The target here is a Lin1244/Lin1753-like N-terminal domain-containing protein from Parabacteroides, and the binder is a 94-residue minibinder. Every structure and every "stronger" or "weaker" below came from computed interface predictions, not from measured affinities.

Target sequence: MSYKENYQRMIRRNKATGYAIYDCLLKAYRKHAESMDVSGITDRDISRISEMLLVSERWIRHILCKYHLFFVITDQYYPEEEWKDEETEV

Starting binder: SKLKSFKKNQSKMEDEENYEEIIEFLEEFLTEEEVEEIEEEIEDFFELVKEDEEDYEDDDDDDDDDDGYFTDKDKLDFMLVLGFLTLSEIEERQ

In the starting model, the binder's helices 3 and 4 covered most of the interface. On helix 4, F78, V81, L82 and L85 lay along the target's K15, A16, Y19, A20 and D23, while F84 reached M52 and L53. On helix 3, F45 sat on the target's I11 and E41 on its V90. Helix 1 added K7, which bonded to the backbone of L53, and binder acids paired with target lysines K15, K27 and K31.

The first variant was L48→F plus E53→D, both on helix 3. L48 only grazed the target's K4, Q8 and W83, and E53 had no steady contact. Under this pair, the interface was predicted to become stronger, so it became the incumbent. F48 now packed against K4, Y7 and W83, with its backbone bonded to Q8; D53 just brushed R12, and the binder's unchanged D52 gained a salt bridge to K4. The larger aromatic ring probably filled space that leucine left open, though the two mutations weren't separated.

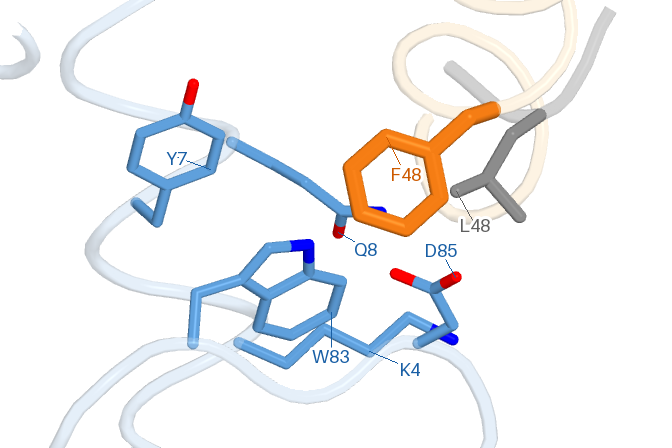
Close-up of L48→F, old side chain in gray and new one in orange, with target residues K4, Y7, Q8, W83 and D85 in blue. Each close-up shows one of several predicted models, with close polar atoms joined by dashes; the description keeps to bonds found in a majority of the models.

Next came K7→Q plus D58→N. K7, on helix 1, bonded to the backbone of the target's E51 and packed on M52 and L54; D58, in the loop, touched nothing steadily. The variant was predicted to behave as a binder equivalent to the incumbent, which stayed. Q7 bonded to the backbone of M52 instead and kept L54, and N58 still had no steady contact. One polar group likely stood in for another.

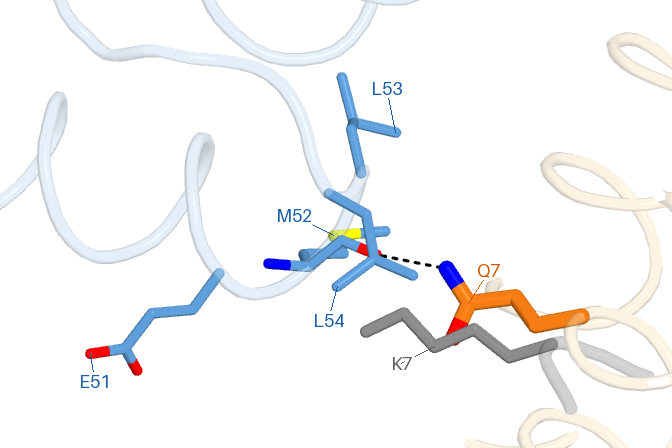
Close-up of K7→Q, with target residues E51, M52, L53 and L54.

F48→L plus F78→Y followed. F48 held the contacts described above, and F78, on helix 4, packed on K15, A16 and Y19. With these introduced, binding was predicted to weaken by a large margin, so the incumbent stayed. L48 lost K4 and Y7, while Y78 kept its packing and added a bond to the backbone of K15. Elsewhere, V49 lost its contacts with I11 and R12. Less bulk at 48 may have hurt, but the pair can't be untangled from this variant.

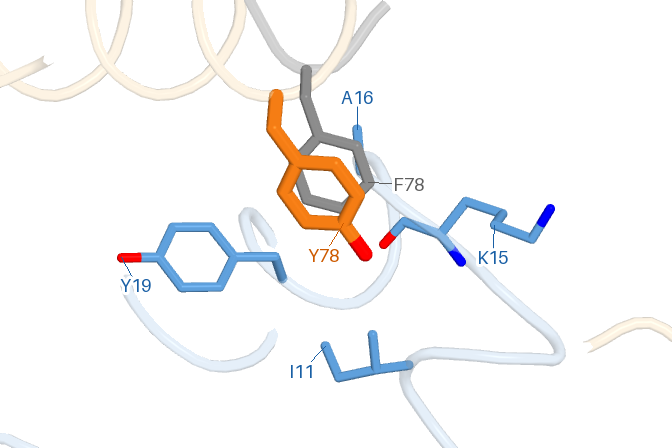
Close-up of F78→Y, with target residues I11, K15, A16 and Y19.

F45→Y was tested alone. F45, on helix 3, packed on the target's Y7, I11 and Y19. With the mutation in place, the binder was predicted to underperform the incumbent, which was kept. Y45 held all three contacts and even gained a hydrogen bond to Y7, but F48 lost Y7 and V49 lost I11 and its backbone bond to R12. The added hydroxyl probably fit poorly in a greasy spot.

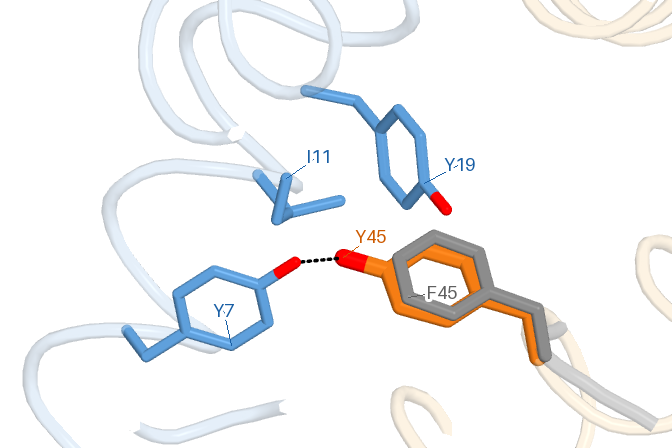
Close-up of F45→Y, with target residues Y7, I11 and Y19.

K7→Q was then tried by itself, starting from the same bond to the backbone of E51 and packing on M52 and L54. Assessed alone, it was predicted to perform like the incumbent, which stayed. Q7 again bonded to the backbone of M52 and packed on L54, so either polar side chain seemed able to serve here.

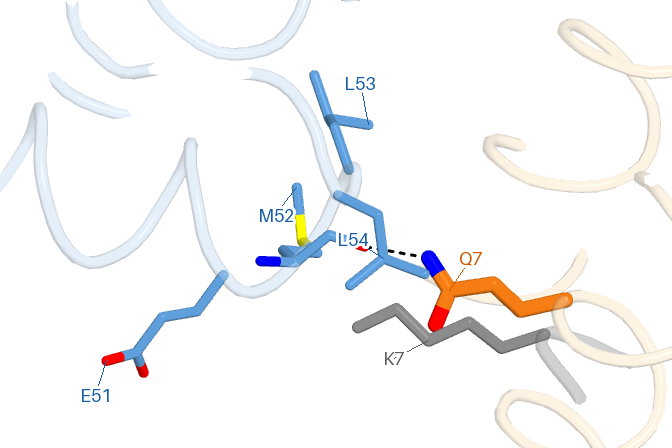
Close-up of K7→Q as a single mutation, with target residues E51, M52, L53 and L54.

D66→E was a loop mutation. D66 only skimmed the target's R12 and R13. The variant was predicted to be no different from the incumbent in binding, and the incumbent stayed. E66 made no steady contact; the charge was unchanged, and there was little contact to lose.

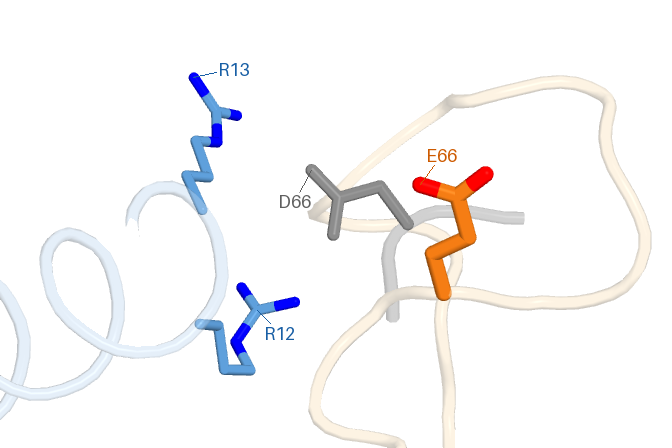
Close-up of D66→E, with target residues R12 and R13.

Y56→E plus L82→D paired a loop position with one on helix 4. Y56 packed on the target's E5 and L82 on its Y19. Under these mutations, the interface was predicted to become much weaker, and the incumbent held. The model couldn't place either new side chain reliably, so there are no new contacts to read. A charged group facing Y19, and an acid near E5, are both plausible problems.

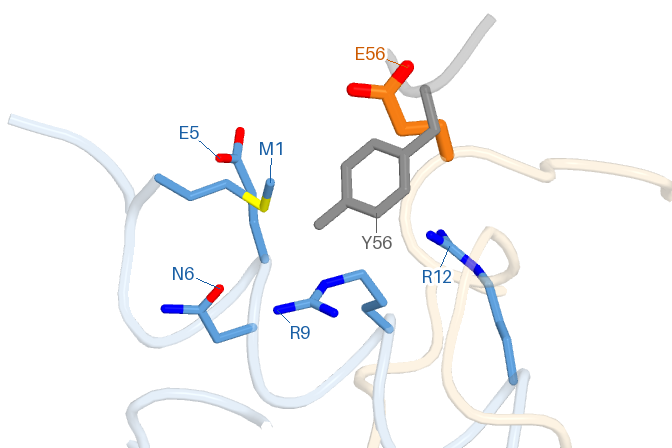
Close-up of Y56→E, the variant laid onto the earlier design's pose, with target residues M1, E5, N6, R9 and R12.

F45→I plus D52→Y changed two helix 3 positions. F45 packed on Y7, I11 and Y19; D52 had its salt bridge to K4 and packed on Q8. This variant was predicted to behave as an improved binder and became the new incumbent. I45 kept only Y19, while Y52 gave up the salt bridge and packed on E5 and Q8. The contact count doesn't obviously explain the gain; Y52's broader aromatic surface may have helped, but neither mutation was isolated.

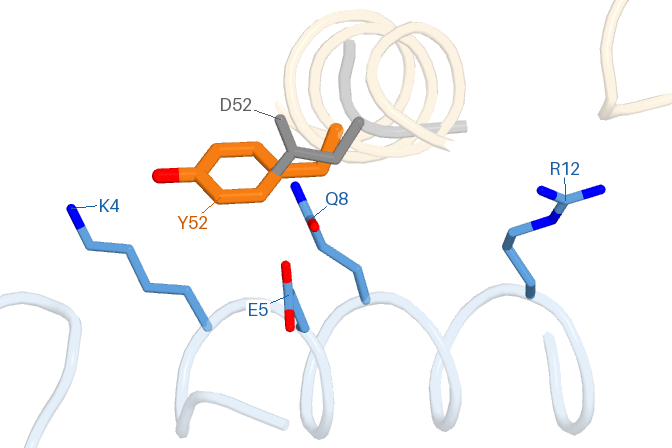
Close-up of D52→Y, with target residues K4, E5, Q8 and R12.

Y56→L was made on that new incumbent, where Y56 no longer had a steady target contact. If introduced, it was predicted to leave binding about the same, so nothing was carried forward. L56 touched nothing steadily either, and the backbone bond from the binder's Y69 to K15 disappeared. A side chain off the interface plausibly has little say.

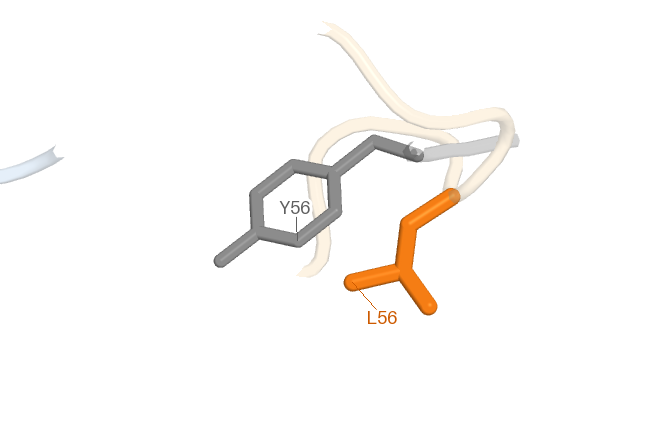
Close-up of Y56→L, the old binder laid onto the new pose, with no target residue close enough to be drawn.

E41→K, on helix 3, replaced a glutamate that just grazed the target's Y19 and K84. With it in place, the binder was predicted to outperform the incumbent, and it took over that role. K41 packed on V90, F48 swapped W83 for V90, and K7 gained a bond to the backbone of M52, while Y69 lost its backbone bond to K15. A positive charge probably suits the target's acidic tail better than a negative one, although no salt bridge appeared.

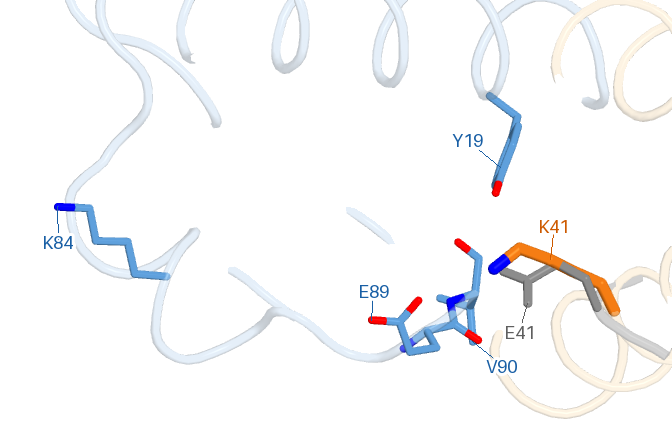
Close-up of E41→K, with target residues Y19, K84, E89 and V90.

F78→Y was now tested alone on that design, where F78 still packed on K15, A16 and Y19. Assessed this way, the binder was predicted to underperform the incumbent, which stayed. Y78 kept every packing contact and bonded to the backbone of K15. The contacts alone don't explain the loss; the cost of burying a hydroxyl is a fair guess.

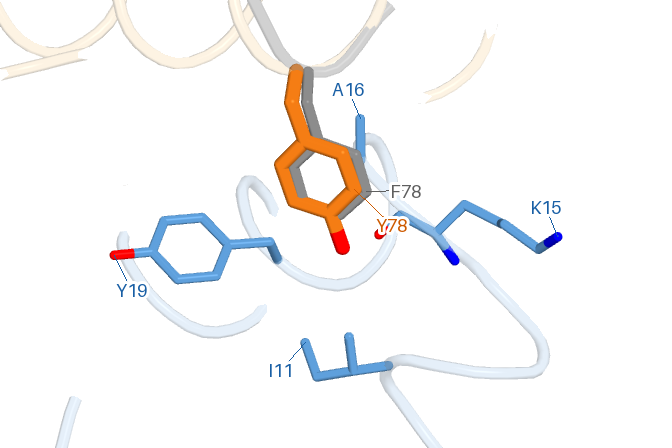
Close-up of F78→Y as a single mutation, with target residues I11, K15, A16 and Y19.

I45→Y plus F84→M touched helices 3 and 4. I45 packed on Y19 and V90, and F84 on M52 and L53. The variant was predicted to be a far weaker binder than the incumbent, which was kept. Y45 bonded to Y7 and packed on Y7, I11 and Y19, but M84 lost M52, F48 lost V90 and V49 lost R12. Tyrosine had already looked poor at 45, yet the share due to M84 is unknown.

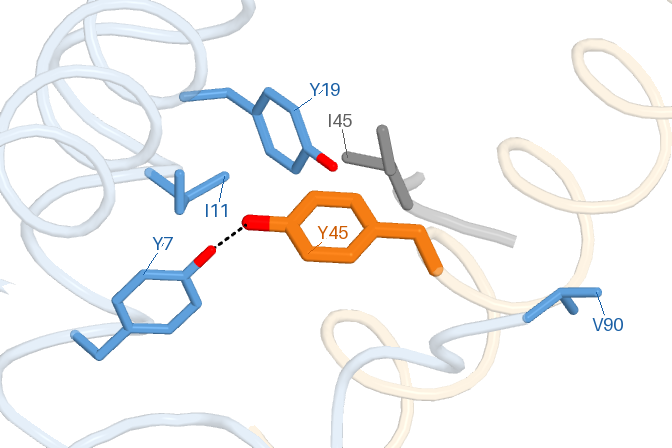
Close-up of I45→Y, with target residues Y7, I11, Y19 and V90.

Y56→M plus F78→V came next. Y56 brushed E5, and F78 had its usual K15, A16 and Y19. Under this pair, the interface was predicted to become much weaker, and the incumbent stayed. M56 made no steady contact, V78 lost K15, and the whole binder shifted on the target. Valine is probably too small to replace phenylalanine there, though Y56→M wasn't tested alone.

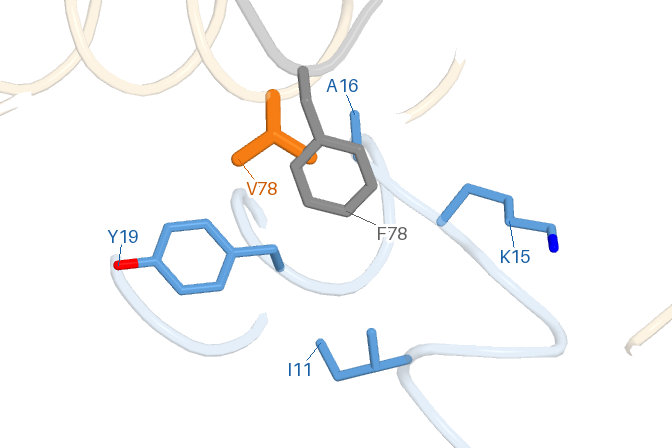
Close-up of F78→V, with target residues I11, K15, A16 and Y19.

V49→E plus D65→W combined helix 3 with the loop. V49 packed on I11 and R12; D65 had no steady contact. The variant was predicted to behave as a badly compromised binder, so the incumbent remained. E49 kept R12 but lost I11, and W65 packed on R13, while F48 lost V90 and Y52 lost E5. An acid beside greasy I11 is a likely culprit, but not an isolated one.

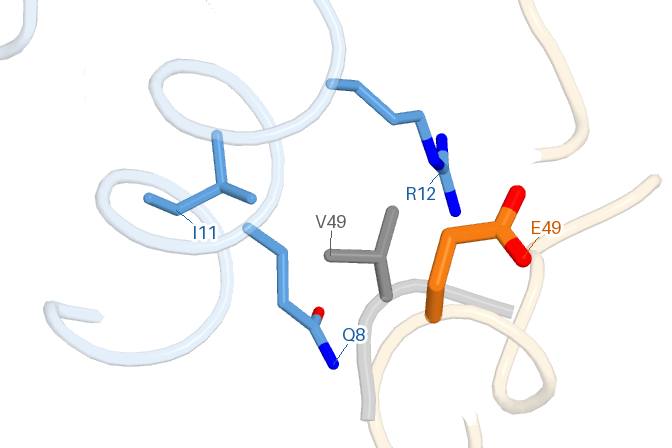
Close-up of V49→E, with target residues Q8, I11 and R12.

F48→M plus L85→N was another helix 3 and helix 4 pair. F48 packed on K4, Y7, Q8 and V90, with its backbone bonded to Q8; L85 packed on Y19, A20 and D23. If introduced, the pair was predicted to weaken binding greatly, and the incumbent stayed. M48 lost K4 and V90, and N85 traded its packing for a bond to D23. F84 also lost M52 and L53, and E92 its salt bridge to K31. Reduced greasy contact probably mattered, from either mutation or both.

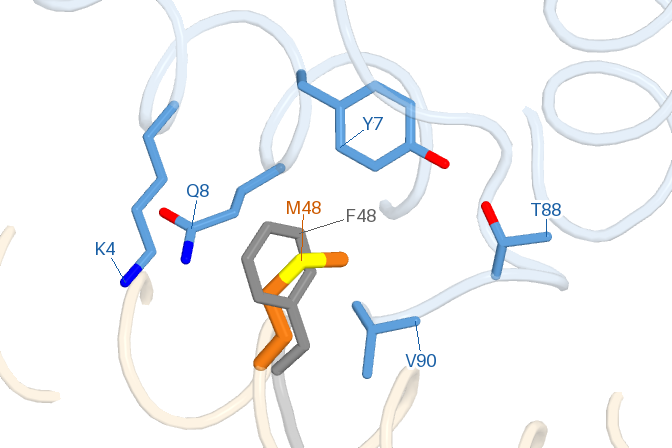
Close-up of F48→M, with target residues K4, Y7, Q8, T88 and V90.

D77→P plus F84→Y both fell on helix 4. D77 barely met A16, and F84 packed on M52 and L53. With these in place, the binder was predicted to underperform the incumbent, which was retained. P77 still only grazed A16; Y84 kept both contacts and bonded to the backbone of M52, where K7 lost its own bond. Proline tends to disrupt helices, so it may be to blame, but so may the new hydroxyl.

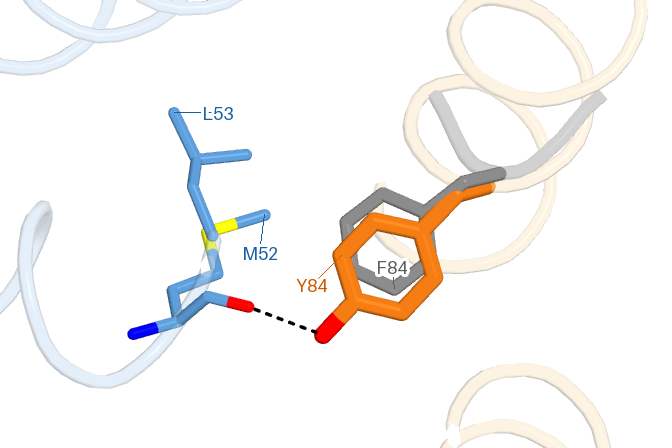
Close-up of F84→Y, with target residues M52 and L53.

D66→S plus F70→D changed two loop positions. D66 skimmed R12, and F70 packed on K15. Assessed together, they were predicted to leave the binder performing like the incumbent, which stayed. Neither new residue touched the target steadily, and K7 lost its bond to M52, but F48 gained I11 and D53 gained R12. Those shifts may have balanced out.

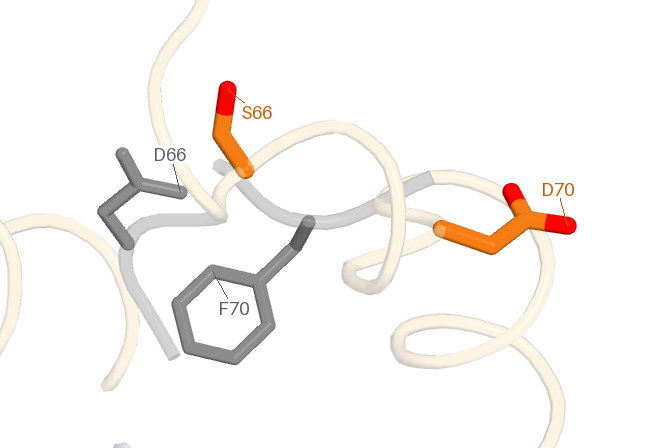
Close-up of F70→D and D66→S, the old binder laid onto the new pose, with no target residue close enough to be drawn.

That left the E41→K variant as the overall best, carrying L48→F, E53→D, F45→I, D52→Y and E41→K, and predicted to be far stronger than the starting design.

Final binder: SKLKSFKKNQSKMEDEENYEEIIEFLEEFLTEEEVEEIEEKIEDIFEFVKEYDEDYEDDDDDDDDDDGYFTDKDKLDFMLVLGFLTLSEIEERQ

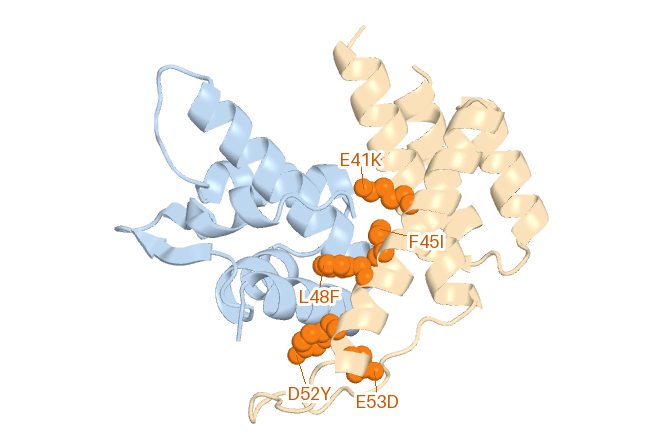
The whole final complex, target in pale blue and binder in pale orange, with the side chains that differ from the start as orange spheres.

So what does this target seem to want? The predictions favor a greasy face on helices 3 and 4. Position 78 is the clearest case: keep phenylalanine against K15, A16 and Y19, since tyrosine lost ground even alone, and valine did badly in a pair. At 45, avoid tyrosine; isoleucine is the current choice, though it arrived together with Y52. At 48, phenylalanine over K4, Y7, Q8 and V90 looks best, with leucine and methionine both faring poorly, but always alongside another mutation. Keeping V49, L82, F84 and L85 is also sensible, with the same caveat, because their replacements were only tested in pairs.

Charge matters around the edges. Lysine at 41, near the target's acidic tail, was favored on its own merits. In the final model, the binder's D60 and D63 pair with R13, and E92 with K27 and K31, so acids look well placed there, though none of those three was varied. Position 7 accepts lysine or glutamine, and 56 and 66 tolerated some changes, so they look like poor places to seek gains. Above all, don't judge a mutation by an added hydrogen bond: tyrosine gained one at both 45 and 78, and the predicted binding still fell.